How does a protein get a grip on a surface made of small nonpolar side chains and exposed backbone, with charged residues around the rim? That is the problem posed by our site on a BON domain-containing protein from Methylobacter sp., where a helix lies beside a loop and a strand. Our binder is a nanobody, and both chains are numbered sequentially, with no antibody numbering scheme.

Here is the target: QKIDQVKDQAEKEIEAAKESVTDKTQTAGEYVDDSVITTQVKAAILNDPLLNASHIEVTTVKGVVTLSGTADSEQSISRAVEVVGSQKHVKAVENNLVVNVLPDKI

And here is the starting nanobody: EVKLVESGGGLVQPGGSLRLSCAASGSTLIMIDRGWYRQTPGKQRDLVADITLGGDANYGDSVKGRFTISRDNTKNTVYLQMNSLKPEDTAVYYCYGSFGDGPPYWGQGTQVTVSS

Backbone model:
């Protein structure tokens, strides 16, 4: 019974490797590992001068990127959605960011 | 399920202006591509304008310089500002949206009539 489980895992790893080899030509409609998308998104956020002071959490599931946490302003939220949605292989953005409303009271 | 709802159509004289709006509801997901097509009776839908999530806009040749597409991603809404309207702009205007690599979603359409 454990042989079937190991065989299934090996087949899954082989299929993932094939997808990785073909990713260099992907522009649309092809699978990209969610961790690659998350890394691209986090790097873009860190490099953006309007976003680098924000506390943005990034989660990617099947190309859908969810942004949560806080941003400095509504303009920063709009910028975050734009920057993230411009990244390759992003299929949709879910915005759960809120404006940081407590900086003066801390 | 995503639902697209157009508004802002109507009757206007040549040279006039209209602003169309299209809100996406039924999901918190922000679509990658949004746009507007139009259709006159007996013809296929023609691209009017499209816009990516990053703000890159494209226009059909017949409307370039007169129409402006924009989007508000916090409201999941796309707009079409139509200026210097001509009788040839008379059509049903359909908004559309798509997720990356997904099929387009279409609104029900809004009539724009440009007539003296």

Every structure and binding outcome you will meet is a computational estimate, and none has been measured.

In the starting model, the nanobody's CDR1 runs along the target's strand, with Thr28 hydrogen-bonded to target Glu94 and Ile30 paired to the backbone of target Val93. Leu53 in CDR2 covers the target's helix, while Phe99 and Gly100 in CDR3 meet target Ala92 and Lys91. We compare each design with the parent, the best design so far.

We begin in CDR3 with S98R, and predicted binding is essentially unchanged. Ser98 has no lasting contact with the target, so there is little to lose. The arginine variant cannot be placed with confidence, and we keep the starting parent.

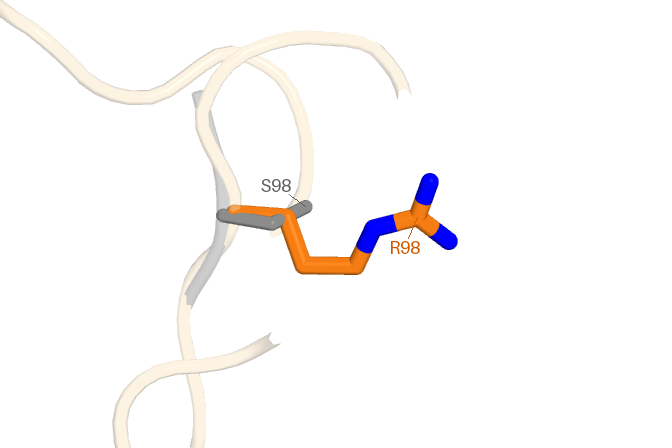
S98R overlaid on the parent's pose, with the old side chain gray and the new one orange; target residues, blue in these close-ups, are too distant to appear. Throughout, dashed lines are the polar contacts of just the one model drawn; a bond that most other predictions lack is treated as absent in the text.

G100F+D101K is predicted to bind worse. In the parent, Gly100 makes a backbone hydrogen bond to target Lys91, and Asp101 grazes that lysine. The variant has no reliable pose. A bulky ring could crowd the backbone pairing, or the new lysine could repel the target's, but we cannot separate the two.

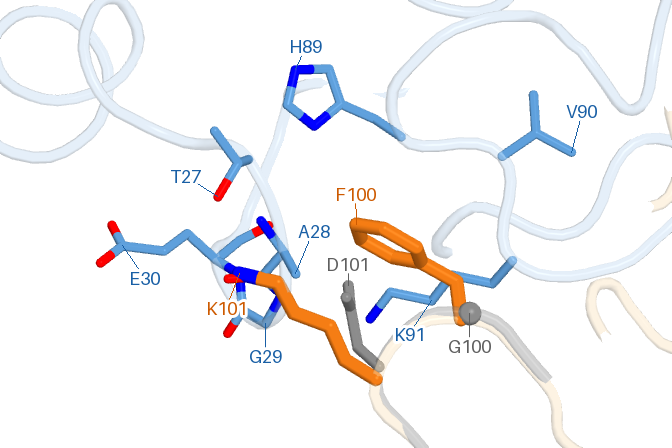
G100F+D101K overlaid on the parent's pose, near target His89, Val90 and Lys91.

G100R is predicted to be tolerated, with no net gain. The arginine keeps the backbone bond to target Lys91, rests against that residue, and hydrogen-bonds to the backbone of target Gly85 and Val90. But the pose shifts, and the binder's Leu53 loses touch with target Val93, so gains and losses may cancel. The parent stays.

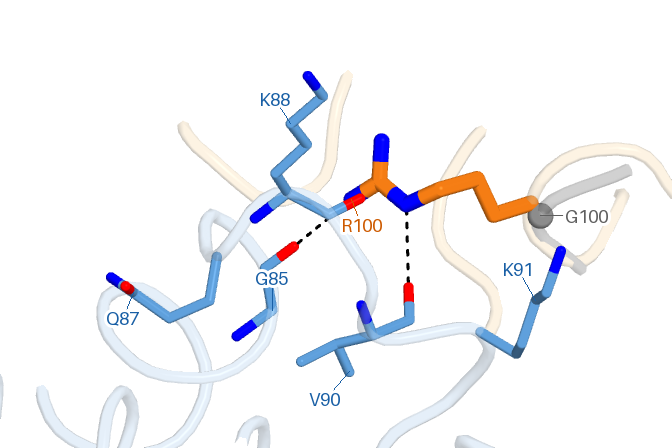
G100R with the old binder overlaid on the new pose, near target Gly85, Val90 and Lys91.

With F99S, predicted binding is reduced. Phe99 lays its ring against target Ala92, and the serine variant finds no convincing placement. A small polar side chain probably cannot cover that methyl group as the ring does.

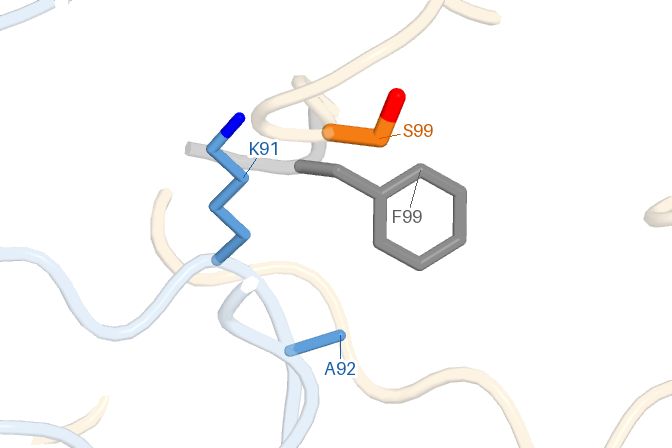
F99S overlaid on the parent's pose, beside target Lys91 and Ala92.

In CDR1, I30V is predicted to be deleterious. Besides its backbone bond, Ile30 fits its side chain against target Val81 and Val93. Valine is only one carbon shorter, yet the pose becomes uncertain, which suggests that isoleucine's full reach matters here.

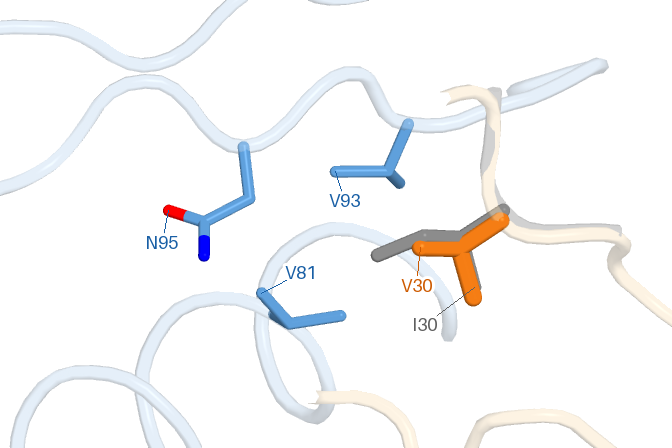
I30V overlaid on the parent's pose, with target Val81, Val93 and Asn95.

L29I+I32L also reduces predicted binding. The parent's Leu29 leans on target Glu94, and its Ile32 sits against target Val90, Lys91 and Ala92. Both mutations preserve size and hydrophobicity, so branching may matter at one position or both, though there is no dependable model to show how.

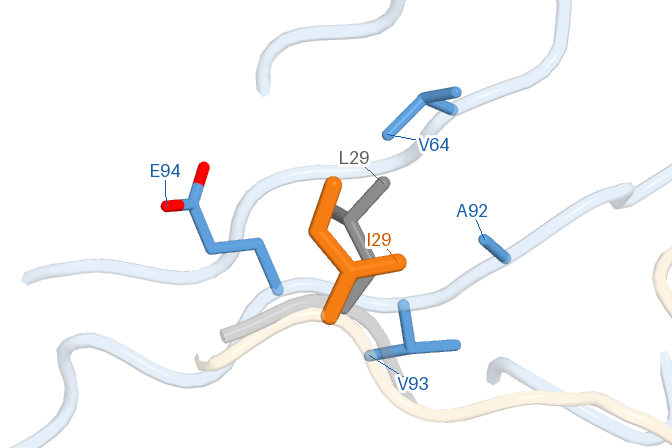
The L29I mutation overlaid on the parent's pose, near target Val64, Ala92 and Glu94.

G100D is predicted to be damaging. You might expect aspartate to suit target Lys91, but glycine's bond is to that residue's backbone, and the variant has no settled pose. Perhaps the nearby backbone carbonyls, which can accept hydrogen bonds from arginine, make poor neighbors for a carboxylate.

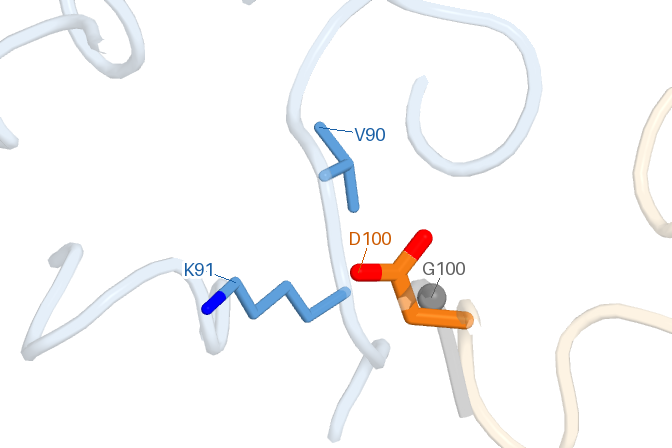
G100D beside target Val90 and Lys91.

For I32R+L53A, the prediction is worse binding. Ile32 gives up its nonpolar side chain for a charged one, while Leu53, which covers target Val81, Gly85 and Val93, shrinks to a methyl group. Either change could explain why the complex is no longer modelled with confidence.

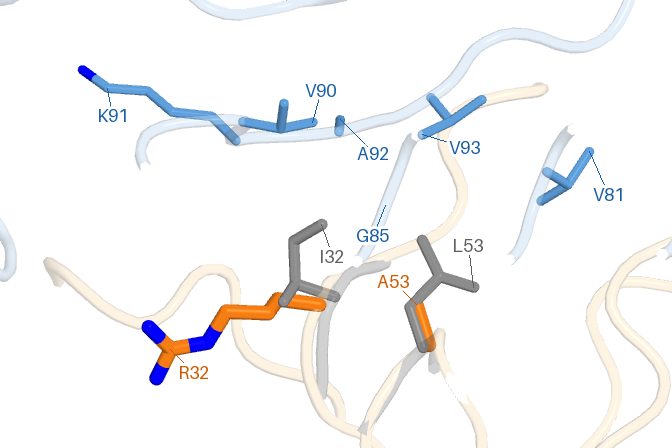
I32R+L53A overlaid on the parent's pose, with target Val81, Gly85 and Val90 through Val93.

G54H, in CDR2, is predicted to bind worse. Gly54 only brushes Glu82 and Ser86 on the target's helix. Histidine may lack room there, or the loop may need glycine's flexibility; without a trustworthy pose, we cannot tell.

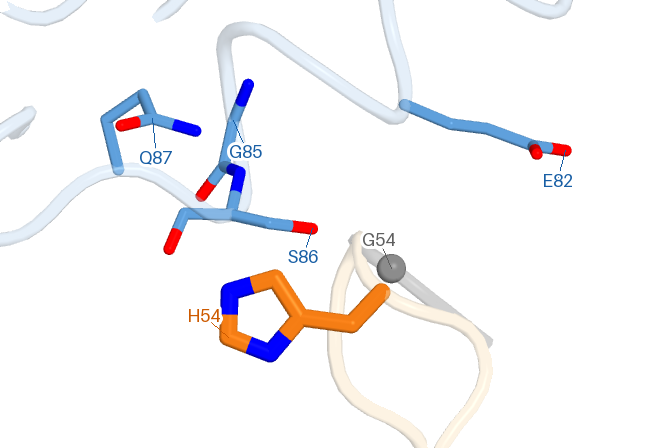
G54H overlaid on the parent's pose, near target Glu82, Gly85 and Ser86.

I32A reduces predicted binding, and here position 32 changes alone. The variant's placement is unresolved, but alanine presumably cannot fill the space that isoleucine occupies against target Val90, Lys91 and Ala92.

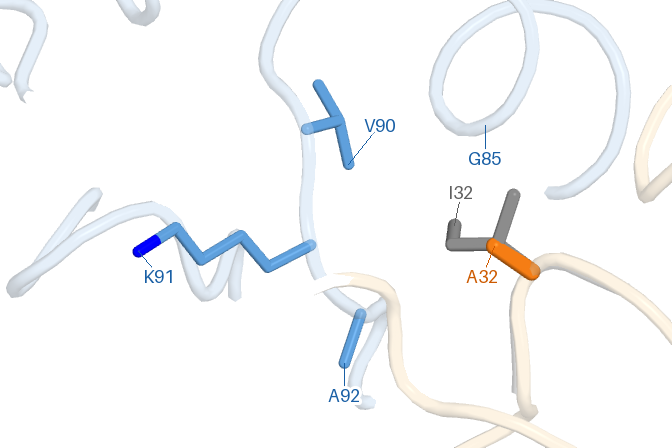
I32A overlaid on the parent's pose, with target Gly85, Val90, Lys91 and Ala92.

I30K+G100A is predicted to be deleterious. It alters the residues that pair with the backbone of target Val93 and Lys91, and no clear binding mode emerges. A lysine's charge between the target's valines looks costly, although the alanine may contribute too.

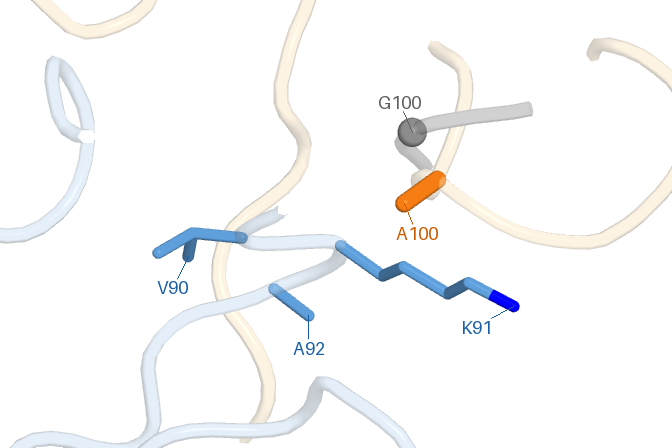
The G100A mutation overlaid on the parent's pose, beside target Val90, Lys91 and Ala92.

Predicted binding falls with L29S+I32F. Serine removes most of the side chain that rests on target Glu94, and phenylalanine brings a rigid ring to the spot by target Val90. The resulting model is too uncertain to assign the loss to either.

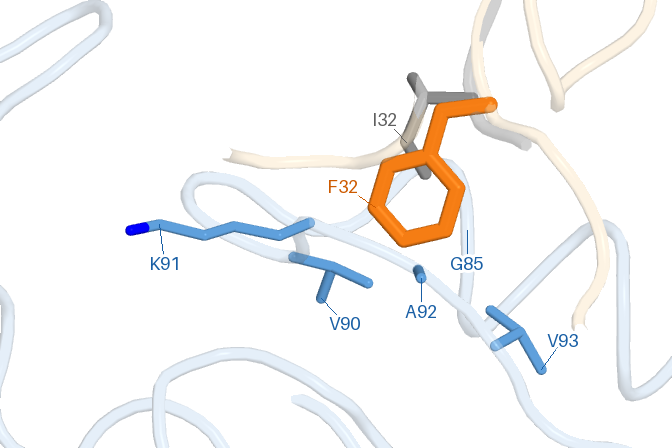
The I32F mutation overlaid on the parent's pose, with target Gly85 and Val90 through Val93.

I32Y is predicted to be damaging, again with no secure pose. Since both the smaller alanine and the larger tyrosine fare worse on their own, we can infer that target Val90, Lys91 and Ala92 prefer something close to isoleucine's size and shape.

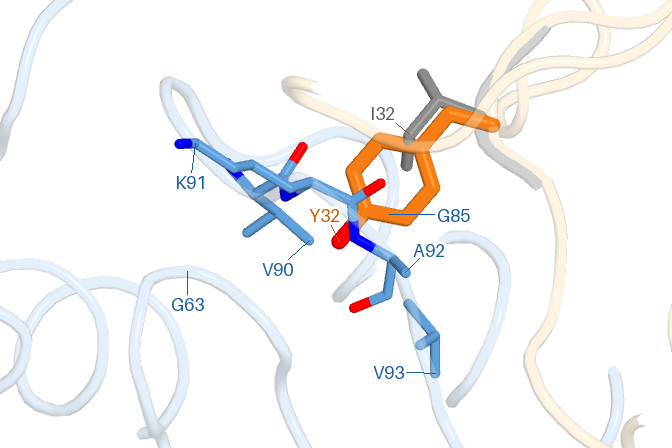
I32Y overlaid on the parent's pose, with target Gly63, Gly85 and Val90 through Val93.

With L53I, predicted binding is greatly improved. Isoleucine touches the same target residues as leucine, Val81, Gly85 and Val93, so the contacts alone do not explain the gain. The pose does shift, and branching closer to the backbone may seat CDR2 more snugly on the helix. This design becomes the parent.

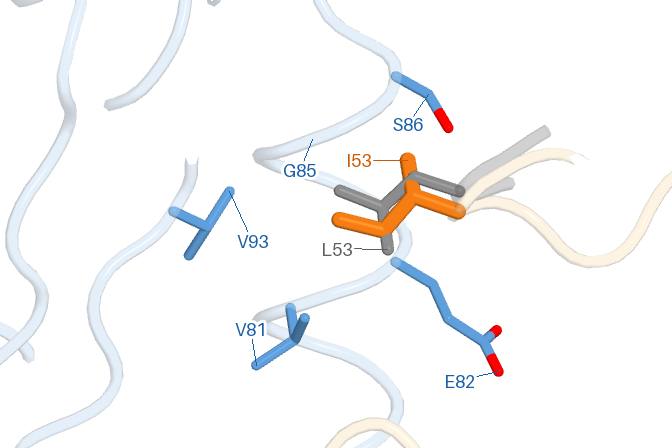
L53I with target Val81, Glu82, Gly85, Ser86 and Val93.

S98R+D101G is predicted to be beneficial. In the new parent, Asp101 lies against target Lys91 and forms a salt bridge with it. Glycine gives that up, and position 98 makes no persistent contact before or after, so no new contact accounts for the result. An exposed salt bridge may be worth little, and CDR3 may benefit from altered flexibility or charge. S98R alone was predicted to be neutral, but on a different parent, so the credit stays with the pair. We carry both forward.

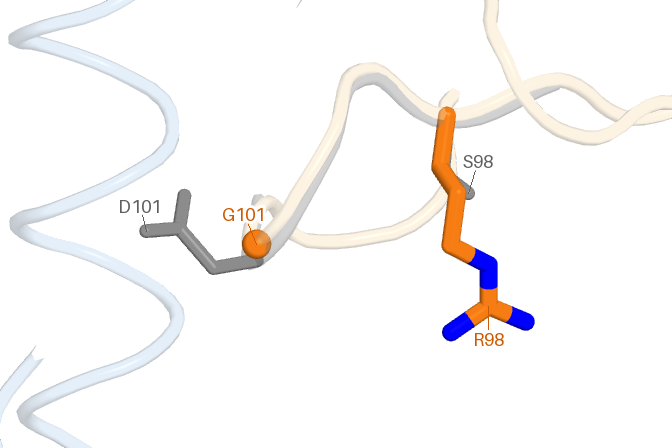
S98R+D101G with the old binder overlaid on the new pose, and no target residue near enough to draw.

D56T+G102E leaves predicted binding about unchanged. Position 56, in CDR2, stays clear of the target, and in CDR3, where glycine had no regular partner, Glu102 just skims target Thr25. The pose shifts and the binder's Leu29 picks up target Val64, with no evident benefit. We keep the parent.

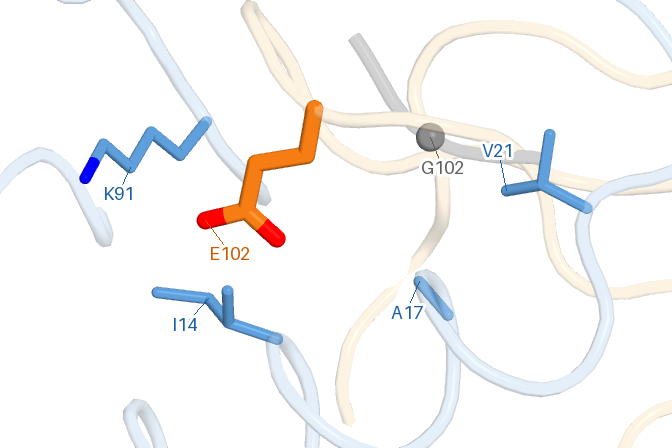
The G102E mutation with target Ile14, Ala17, Val21 and Lys91.

The best design overall is therefore L53I+S98R+D101G. It is predicted to bind far better than the starting nanobody, and its interface is modelled with moderate confidence.

Here is its sequence: EVKLVESGGGLVQPGGSLRLSCAASGSTLIMIDRGWYRQTPGKQRDLVADITIGGDANYGDSVKGRFTISRDNTKNTVYLQMNSLKPEDTAVYYCYGRFGGGPPYWGQGTQVTVSS

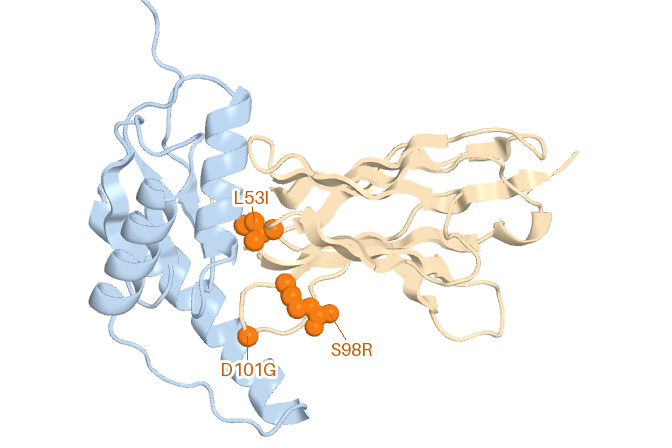
The final complex, with the target pale blue, the nanobody pale orange, and the side chains changed from the start as orange spheres.

So what does this target want? The predictions favor closely fitted nonpolar side chains around a pairing of backbones. In the final model, the binder's Ile30 bonds to the backbone of target Val93 and covers Val81 and Val93. Its Ile32 meets target Gly85, Val90 and Lys91, and its Ile53 lies on target Val81 and Gly85. Isoleucine is the preferred residue among those tried at each of these positions.

Around that core, the binder's Phe99 covers target Ala92, and Gly100 holds the backbone of target Lys91, a job arginine can also do. Thr28 hydrogen-bonds to target Glu94, Leu29 rests on target Ala92 and Glu94, and framework Asn73 and Thr74 touch the target's helix, though none of these was mutated alone.

The predictions argue against shortening the binder's Ile30, shrinking Ile32 or making it aromatic, trading Phe99 for serine, and placing histidine at 54 or aspartate at 100. They do not require a salt bridge to target Lys91. What they favor most is shape, down to where a side chain branches.